The target is a bacterial tail assembly chaperone.

Target sequence: MGLLTKDAILAAEDKKFEDVDVPEWGGSVRVRMMSASERDQWENETYGTGQVNTVDFRARFVALCAIDEAGNLLFTPDDIDALGSKSAAAVQRVFNAAQKLNALSAKDIQELEKNSGAAPSGGSSSNSPGDSASPTPT

Starting binder sequence: MREVKRLIRQFREKFIEFPKSGDKKRVLEDMRRILIRLRAAIEREVAKNPGNEALAENLFYILRRLAGAYAFYLDQYEHEMAQQ

All structures and outcomes below are computed, with each swap judged from a predicted interface and nothing measured.

## Trial 1: F15H, E78Q, Q83A

Binder Phe15, in helix 1, rests against target Ser105, Ala106 and Ile109, while Glu78 and Gln83, in helix 3, have no lasting target contacts. The variant is predicted to bind more tightly and becomes the parent sequence, the design on which further swaps are made.

His15 still meets Ser105 and Ile109 and adds a hydrogen bond to the target's Leu104 backbone. Binder Arg65 also reaches Leu104, while Gln78 and Ala83 stay clear. A ring that can hydrogen bond plausibly suits this loop, though the three swaps share the credit.

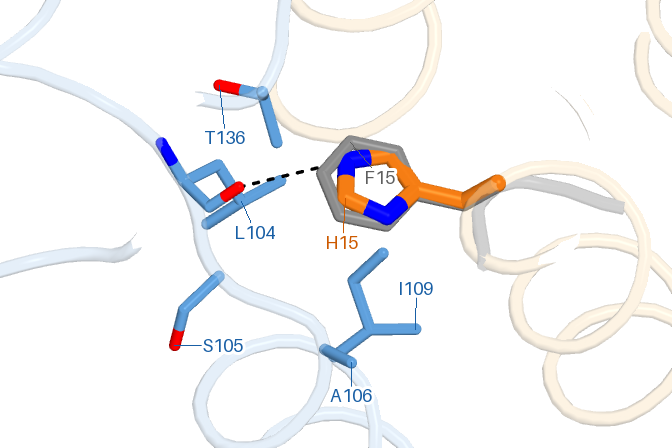
F15H, with the old side chain in gray, the new one in orange and target residues, including Leu104, Ser105, Ala106 and Ile109, in blue. Each close-up shows one of several predicted models, with close polar atoms joined by dashes; the text counts only contacts that most of the models share.

## Trial 2: R9N, A67V, H79Q

Binder Arg9 forms a salt bridge with target Glu113, Ala67 touches target Tyr47, and His79 hydrogen bonds to target Arg58. The calculation strongly disfavors this combination.

Asn9 stays beside Glu113 without the charge pairing, which binder Lys5 takes up. Val67 still touches Tyr47, Gln79 switches to target Gln92, and binder Tyr70 leaves target Val52. Either disturbed polar contacts or crowding by valine could be responsible.

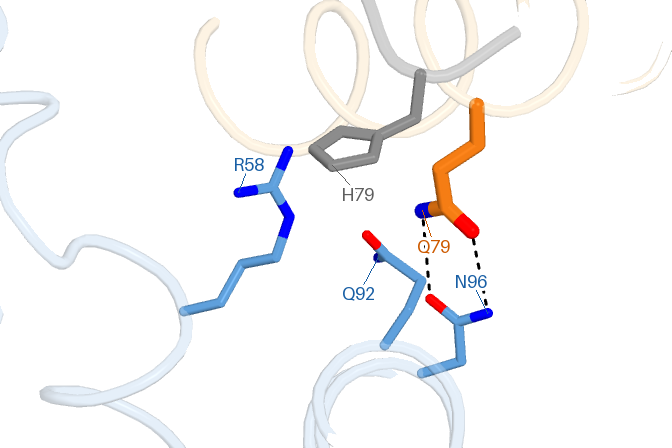
H79Q with target Arg58, Gln92 and Asn96.

## Trial 3: G68V

Binder Gly68, in helix 3, has no side chain and no persistent target contact. With valine here, the design is predicted to bind more tightly, and it becomes the parent sequence.

Val68 nestles against target Trp42, Glu43 and Thr46, although binder Ala71 loses touch with target Val52. The compact hydrophobic side chain probably fills space that glycine leaves empty against this target helix.

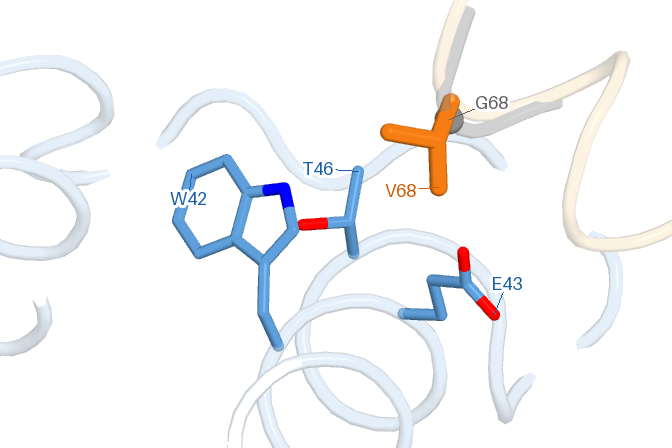
G68V with target Trp42, Glu43 and Thr46.

## Trial 4: N49T

Asn49 lies in a binder loop and does not engage the target. Predicted binding is essentially unchanged, so the parent sequence stays. Thr49 makes no stable contact either, consistent with a neutral exchange of small polar residues outside the interface.

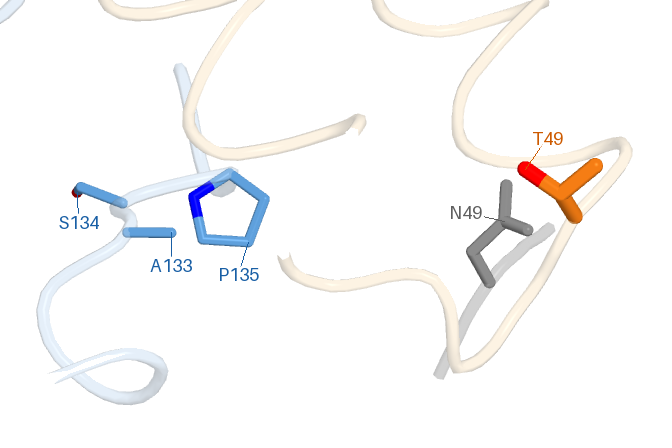
N49T with target Ala133, Ser134 and Pro135.

## Trial 5: I8L, R64Q

Binder Ile8 leans on target Glu113, and Arg64 lies against target Tyr47. The pair is predicted to bind more weakly and is dropped.

Leu8 keeps Glu113, while Gln64 keeps Tyr47 and adds target Glu43, so the contacts offer no clear explanation. Removing a positive charge near the target's acidic Asp40 and Glu43 is one possibility.

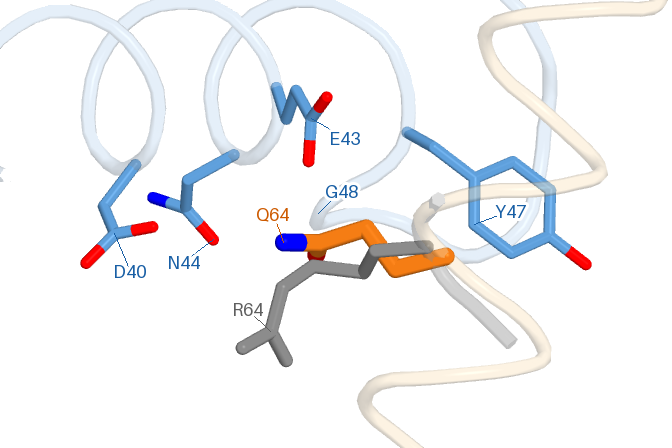
R64Q with target Asp40, Glu43, Asn44, Tyr47 and Gly48.

## Trial 6: L55A, F72M

Binder Leu55 just grazes target Ser116, whereas Phe72 sits among target Trp42, Phe57, Phe61, Phe95 and Gln99. The calculation disfavors the variant by a wide margin.

Ala55 loses contact, and Met72 keeps all of phenylalanine's neighbors. Binder Tyr70 leaves target Val52, and His79 loses its hydrogen bond to target Arg58. Flexible methionine may fit the aromatic pocket less well than a flat ring, but L55A could also contribute.

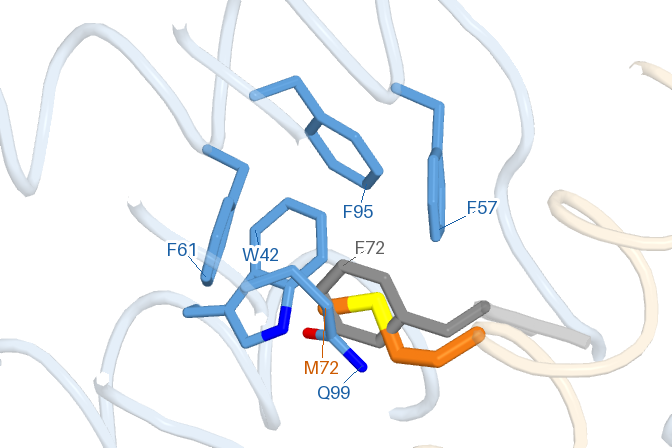
F72M with target Trp42, Phe57, Phe61, Phe95 and Gln99.

## Trial 7: D75W

Binder Asp75, late in helix 3, touches target Phe57 and Arg58. Tryptophan here is predicted to bind more weakly, and the parent sequence is kept.

Trp75 retains both neighbors and adds target Gln92 and Phe95. However, binder His79 comes away from Arg58, and binder Tyr61 loses a hydrogen bond to target Arg39. In this helix, the large ring seems to gain its contacts at the expense of others.

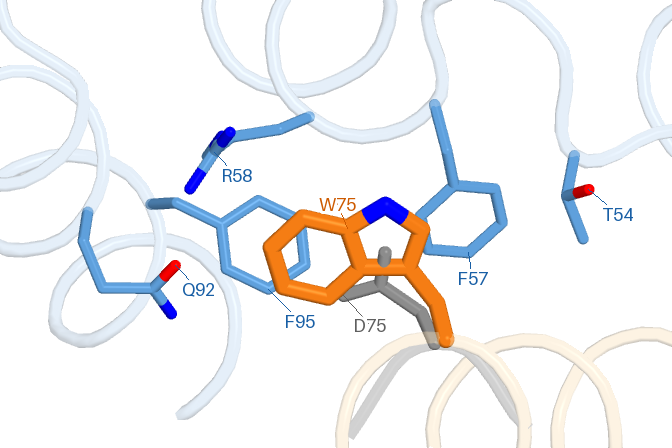
D75W with target Thr54, Phe57, Arg58, Gln92 and Phe95.

## Trial 8: F60A

Binder Phe60 belongs to helix 3 but has no regular contact with the target. The calculation rates the swap about level with the parent sequence, which is retained. Ala60 is likewise out of contact, suggesting that the interface does not depend on this ring.

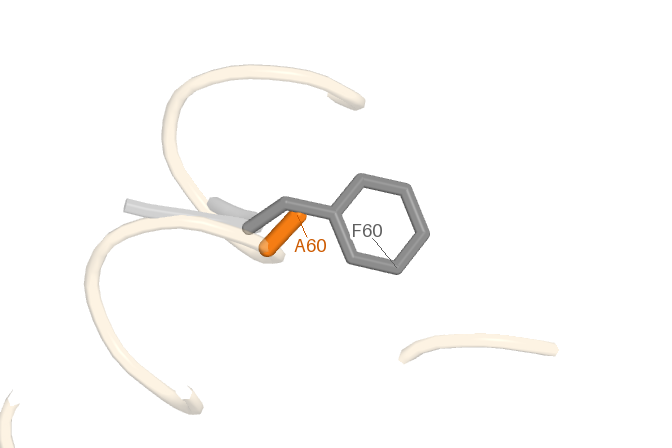
F60A, with no target residue near enough to be drawn.

## Trial 9: R65M, A71V

Binder Arg65 forms a salt bridge with target Glu43 and lies along target Leu104, Leu112 and the like-charged Arg39. Ala71 touches target Phe57. Together, the swaps are heavily disfavored by the calculation.

The variant cannot be placed reliably on the target, so its contacts are unknown. Methionine cannot form the salt bridge, and valine may crowd a spot suited to alanine.

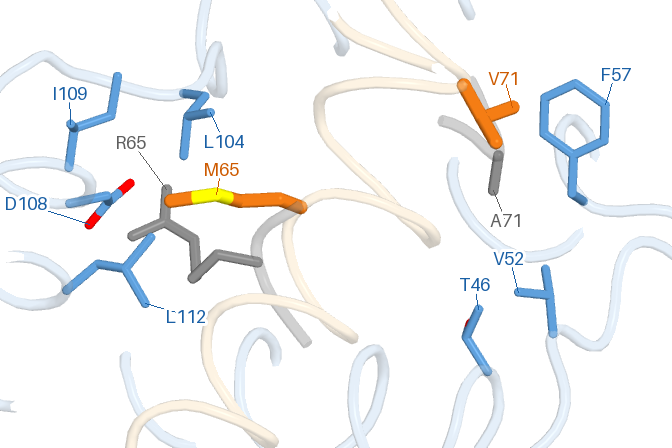
R65M and A71V with target residues including Val52, Phe57, Leu104 and Leu112.

## Trial 10: R12F, R39I, L59H

Binder Arg12 lies across target Ala106, Ile109 and Gln110. The binder's own Arg39, in helix 2, brushes target Tyr47 and Gly50, and Leu59 rests on target Ser116. This variant is predicted to bind much more weakly.

Phe12 keeps arginine's neighbors, Ile39 only skims Tyr47, and His59 loosens from Ser116. Binder Met1 and Ile16 lose their contacts, while Lys5 and Arg64 gain hydrogen bonds. A looser hold around Ser116 may matter, but no single swap can be blamed.

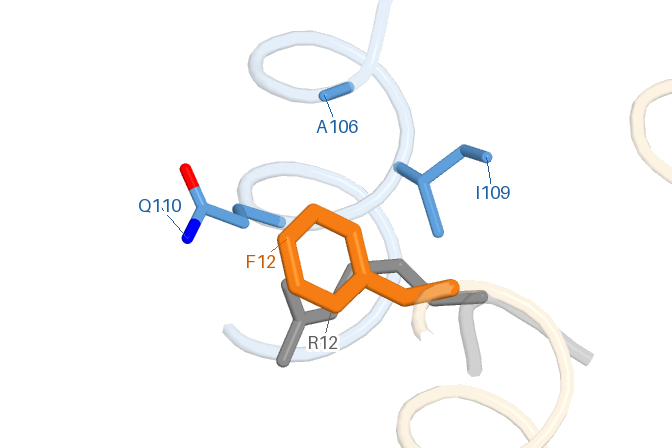
R12F with target Ala106, Ile109 and Gln110.

## Trial 11: L63N, R65Q

Binder Leu63 sits against target Tyr47, and Arg65 pairs with target Glu43 while touching Arg39, Leu104 and Leu112. Predicted binding is far weaker.

No dependable binding arrangement emerges. The variant gives up both a hydrophobic side chain beside Tyr47 and the charge facing Glu43, and either loss could unsettle helix 3.

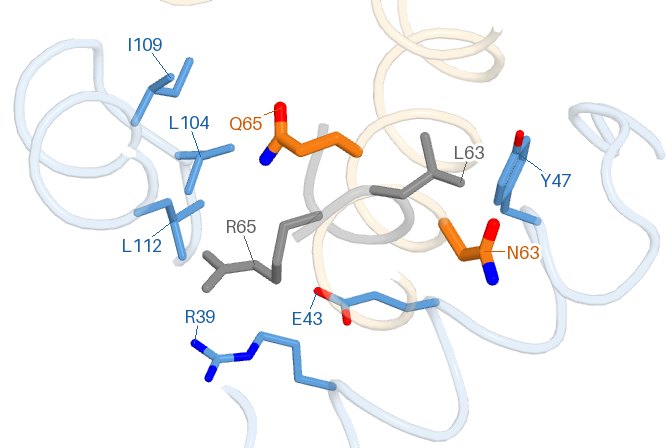
R65Q and L63N laid onto the parent sequence's pose, with target residues including Glu43, Tyr47, Leu104 and Leu112.

## Trial 12: R2W, L55F, R65Y

Binder Arg2 has no settled partner, Leu55 lightly touches target Ser116, and Arg65 holds its salt bridge to target Glu43. The calculation strongly disfavors the three aromatic swaps.

Trp2 stays clear, and Phe55 meets target Ala119. Tyr65 keeps target Arg39, Leu104 and Leu112 and hydrogen bonds to Asp108, but loses Glu43. All three replacements of Arg65 remove its charge and fare badly, which points to the salt bridge, although each comes with other swaps.

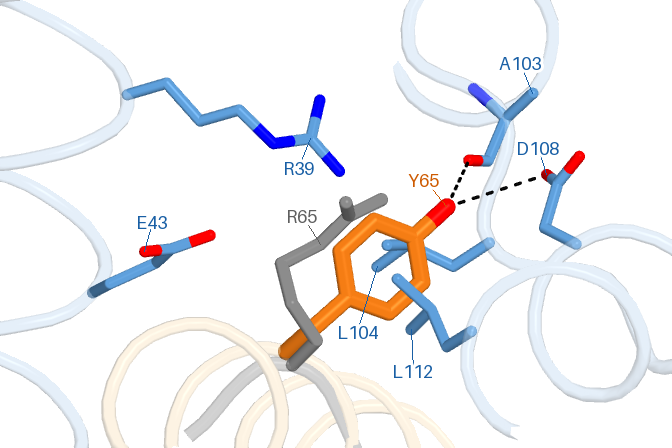
R65Y with target residues including Arg39, Glu43, Leu104, Asp108 and Leu112.

## Trial 13: L63F

Binder Leu63 touches target Tyr47. This lone swap is predicted to bind much more weakly.

Phe63 still meets Tyr47, and binder Arg65 slips away from target Arg39, which hardly explains so large an effect. Since the variant containing Asn63 also fares badly, the position may need leucine's particular shape and hydrophobicity.

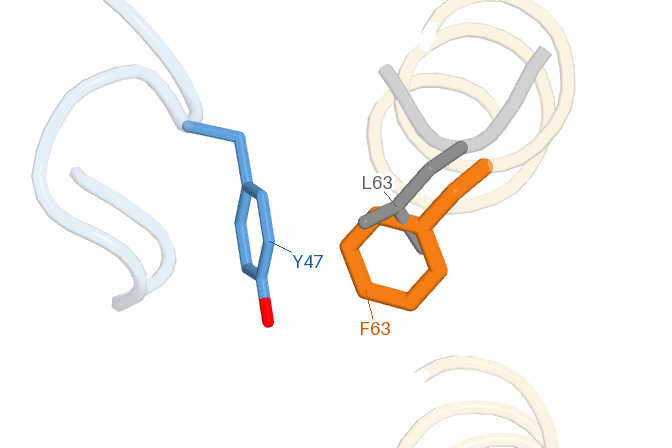
L63F with target Tyr47.

## Trial 14: R2Y, I16F, L74A

Binder Arg2 is free of the target, Ile16 contacts target Ala106, and Leu74 just reaches target Thr54. The set is sharply disfavored by the calculation.

None of the new residues holds a contact. Binder Arg12 also loses target Ala106, His15 loses target Ser105, and Tyr61 loses its hydrogen bond to target Arg39. The bulkier Phe16 may ease helix 1 away from the target, though the other swaps cannot be excluded.

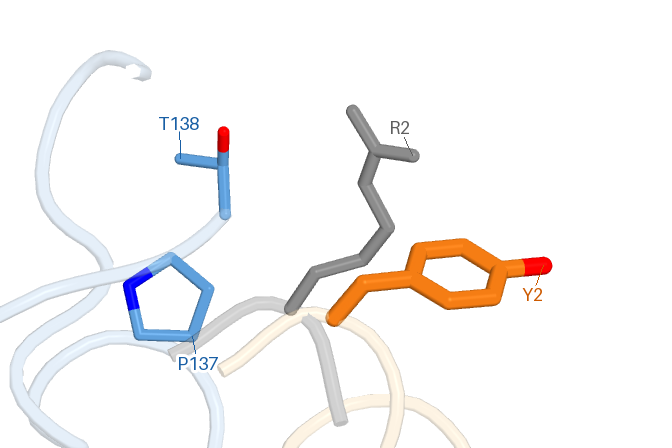
R2Y with target Pro137 and Thr138.

## Trial 15: F11E, D75S

Binder Phe11 covers target Ile109, and Asp75 adjoins target Phe57 and Arg58. The resulting design is predicted to bind far more weakly.

Its position on the target is too uncertain for contacts to be read. Putting a charge against hydrophobic Ile109 is a likely cost, though serine also removes an acidic group near Arg58.

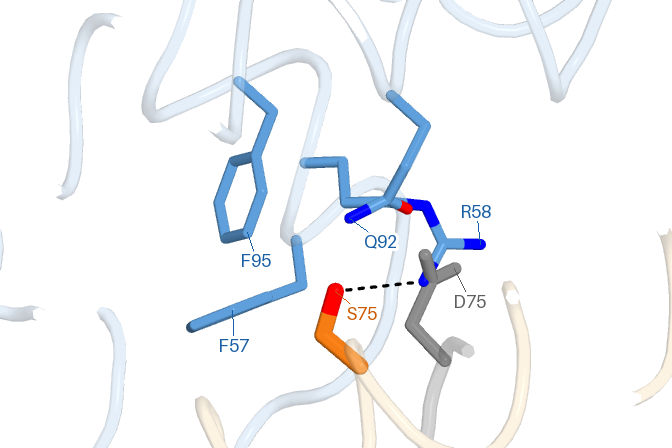
D75S with target Phe57, Arg58, Gln92 and Phe95.

## Trial 16: I8Q, H15F, F72L

Binder Ile8 touches target Glu113, His15 hydrogen bonds to the target's Leu104 backbone, and Phe72 occupies the aromatic pocket. The calculation puts this variant far behind the parent sequence.

Gln8 adds a hydrogen bond to target Ser116, while Phe15 forfeits the one to Leu104. Leu72 keeps target Trp42, Phe95 and Gln99 but misses Phe57 and Phe61. Binder Arg12 and Arg64 gain salt bridges, apparently to little avail. As with methionine, the missing ring at position 72 is a plausible but unisolated cause.

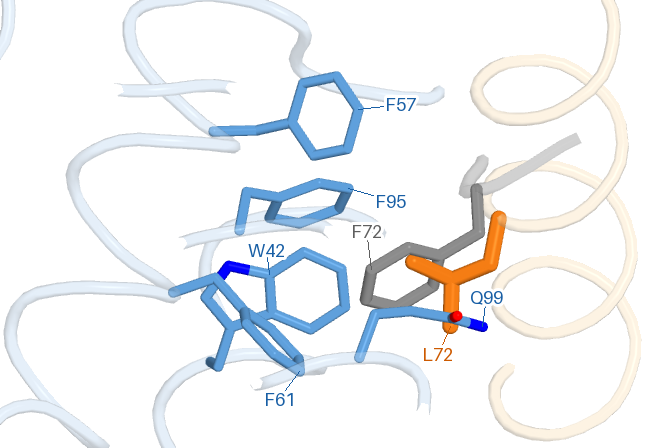
F72L with target Trp42, Phe57, Phe61, Phe95 and Gln99.

## Trial 17: A71K

Binder Ala71 sits against target Phe57. With lysine in its place, predicted binding becomes much weaker.

Lys71 meets target Tyr47 instead, and the whole binder shifts. Binder Leu63 loses Tyr47, while Tyr61 and Arg65 lose their links to target Arg39. There is probably too little room beside Phe57 for a longer side chain, which would also fit the result for the variant containing Val71.

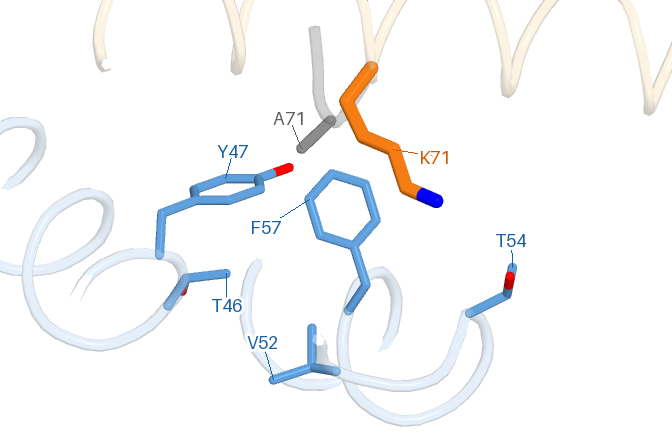
A71K with target Thr46, Tyr47, Val52, Thr54 and Phe57.

## Trial 18: Y73P, D75W

Binder Tyr73, in helix 3, has no sustained target contact, and Asp75 touches target Phe57 and Arg58. The pair is favored by the calculation and becomes the parent sequence.

Pro73 makes no contact, while Trp75 lies against target Thr54, Phe57, Arg58 and Phe95. Binder His15 loses target Ser105, and Tyr61 and Arg65 lose their hydrogen bond and packing, respectively, with target Arg39. D75W alone is disfavored on the same parent sequence, so Y73P makes the difference in this setting. Proline may bend the helix enough to seat the ring better, as Trp75 now meets Thr54 instead of Gln92. Y73P is not tested alone.

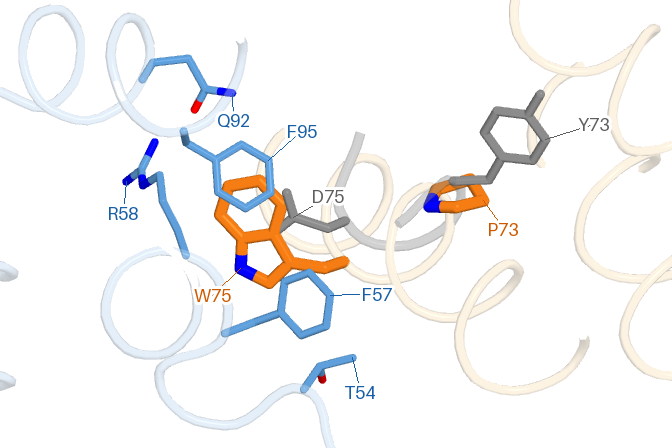
D75W and Y73P with target Thr54, Phe57, Arg58, Gln92 and Phe95.

## The resulting design

The best design comes from trial 18 and carries F15H, G68V, Y73P, D75W, E78Q and Q83A. It is predicted to bind much more tightly than the starting binder, with a confidently modelled interface.

Final binder sequence: MREVKRLIRQFREKHIEFPKSGDKKRVLEDMRRILIRLRAAIEREVAKNPGNEALAENLFYILRRLAVAYAFPLWQYQHEMAAQ

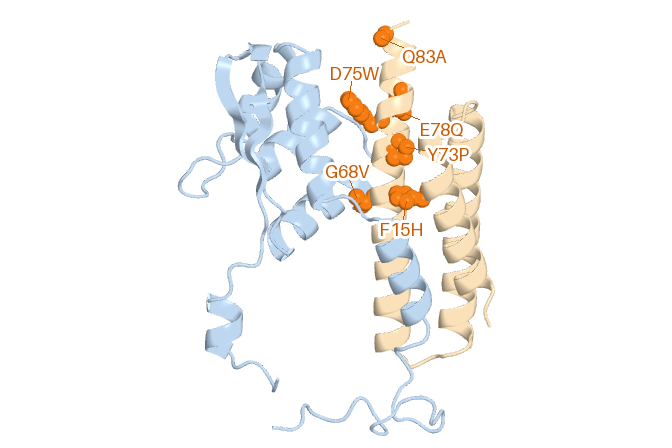
The final complex, with the target in pale blue, the binder in pale orange and side chains that differ from the start as orange spheres.

## What this target wants

The predictions favor a binder whose helix 3 keeps Phe72 in the pocket formed by target Trp42, Phe57, Phe61, Phe95 and Gln99, and Arg65 paired with target Glu43. Support for both comes from combined swaps. Single swaps favor a compact hydrophobic residue at 68, a small one at 71 and leucine over phenylalanine at 63. Tryptophan at 75 is favored only alongside Pro73, in a model where binder Leu74 and Gln78 also engage target Thr54.

On helix 1, the models suggest keeping hydrophobic Phe11 against target Ile109, Ile16 against target Ala106, Arg9 opposite target Glu113 and His15 bonded to the target's Leu104 backbone. Binder positions 49 and 60 tolerate the swaps tried.

The calculations argue against lengthening the side chain at 71, adding bulk at 63, neutralizing Arg65, removing the ring at 72 or placing a charge against target Ile109. Extra contacts do not by themselves improve predicted binding, since the same side chain can help or hurt depending on the helix that carries it.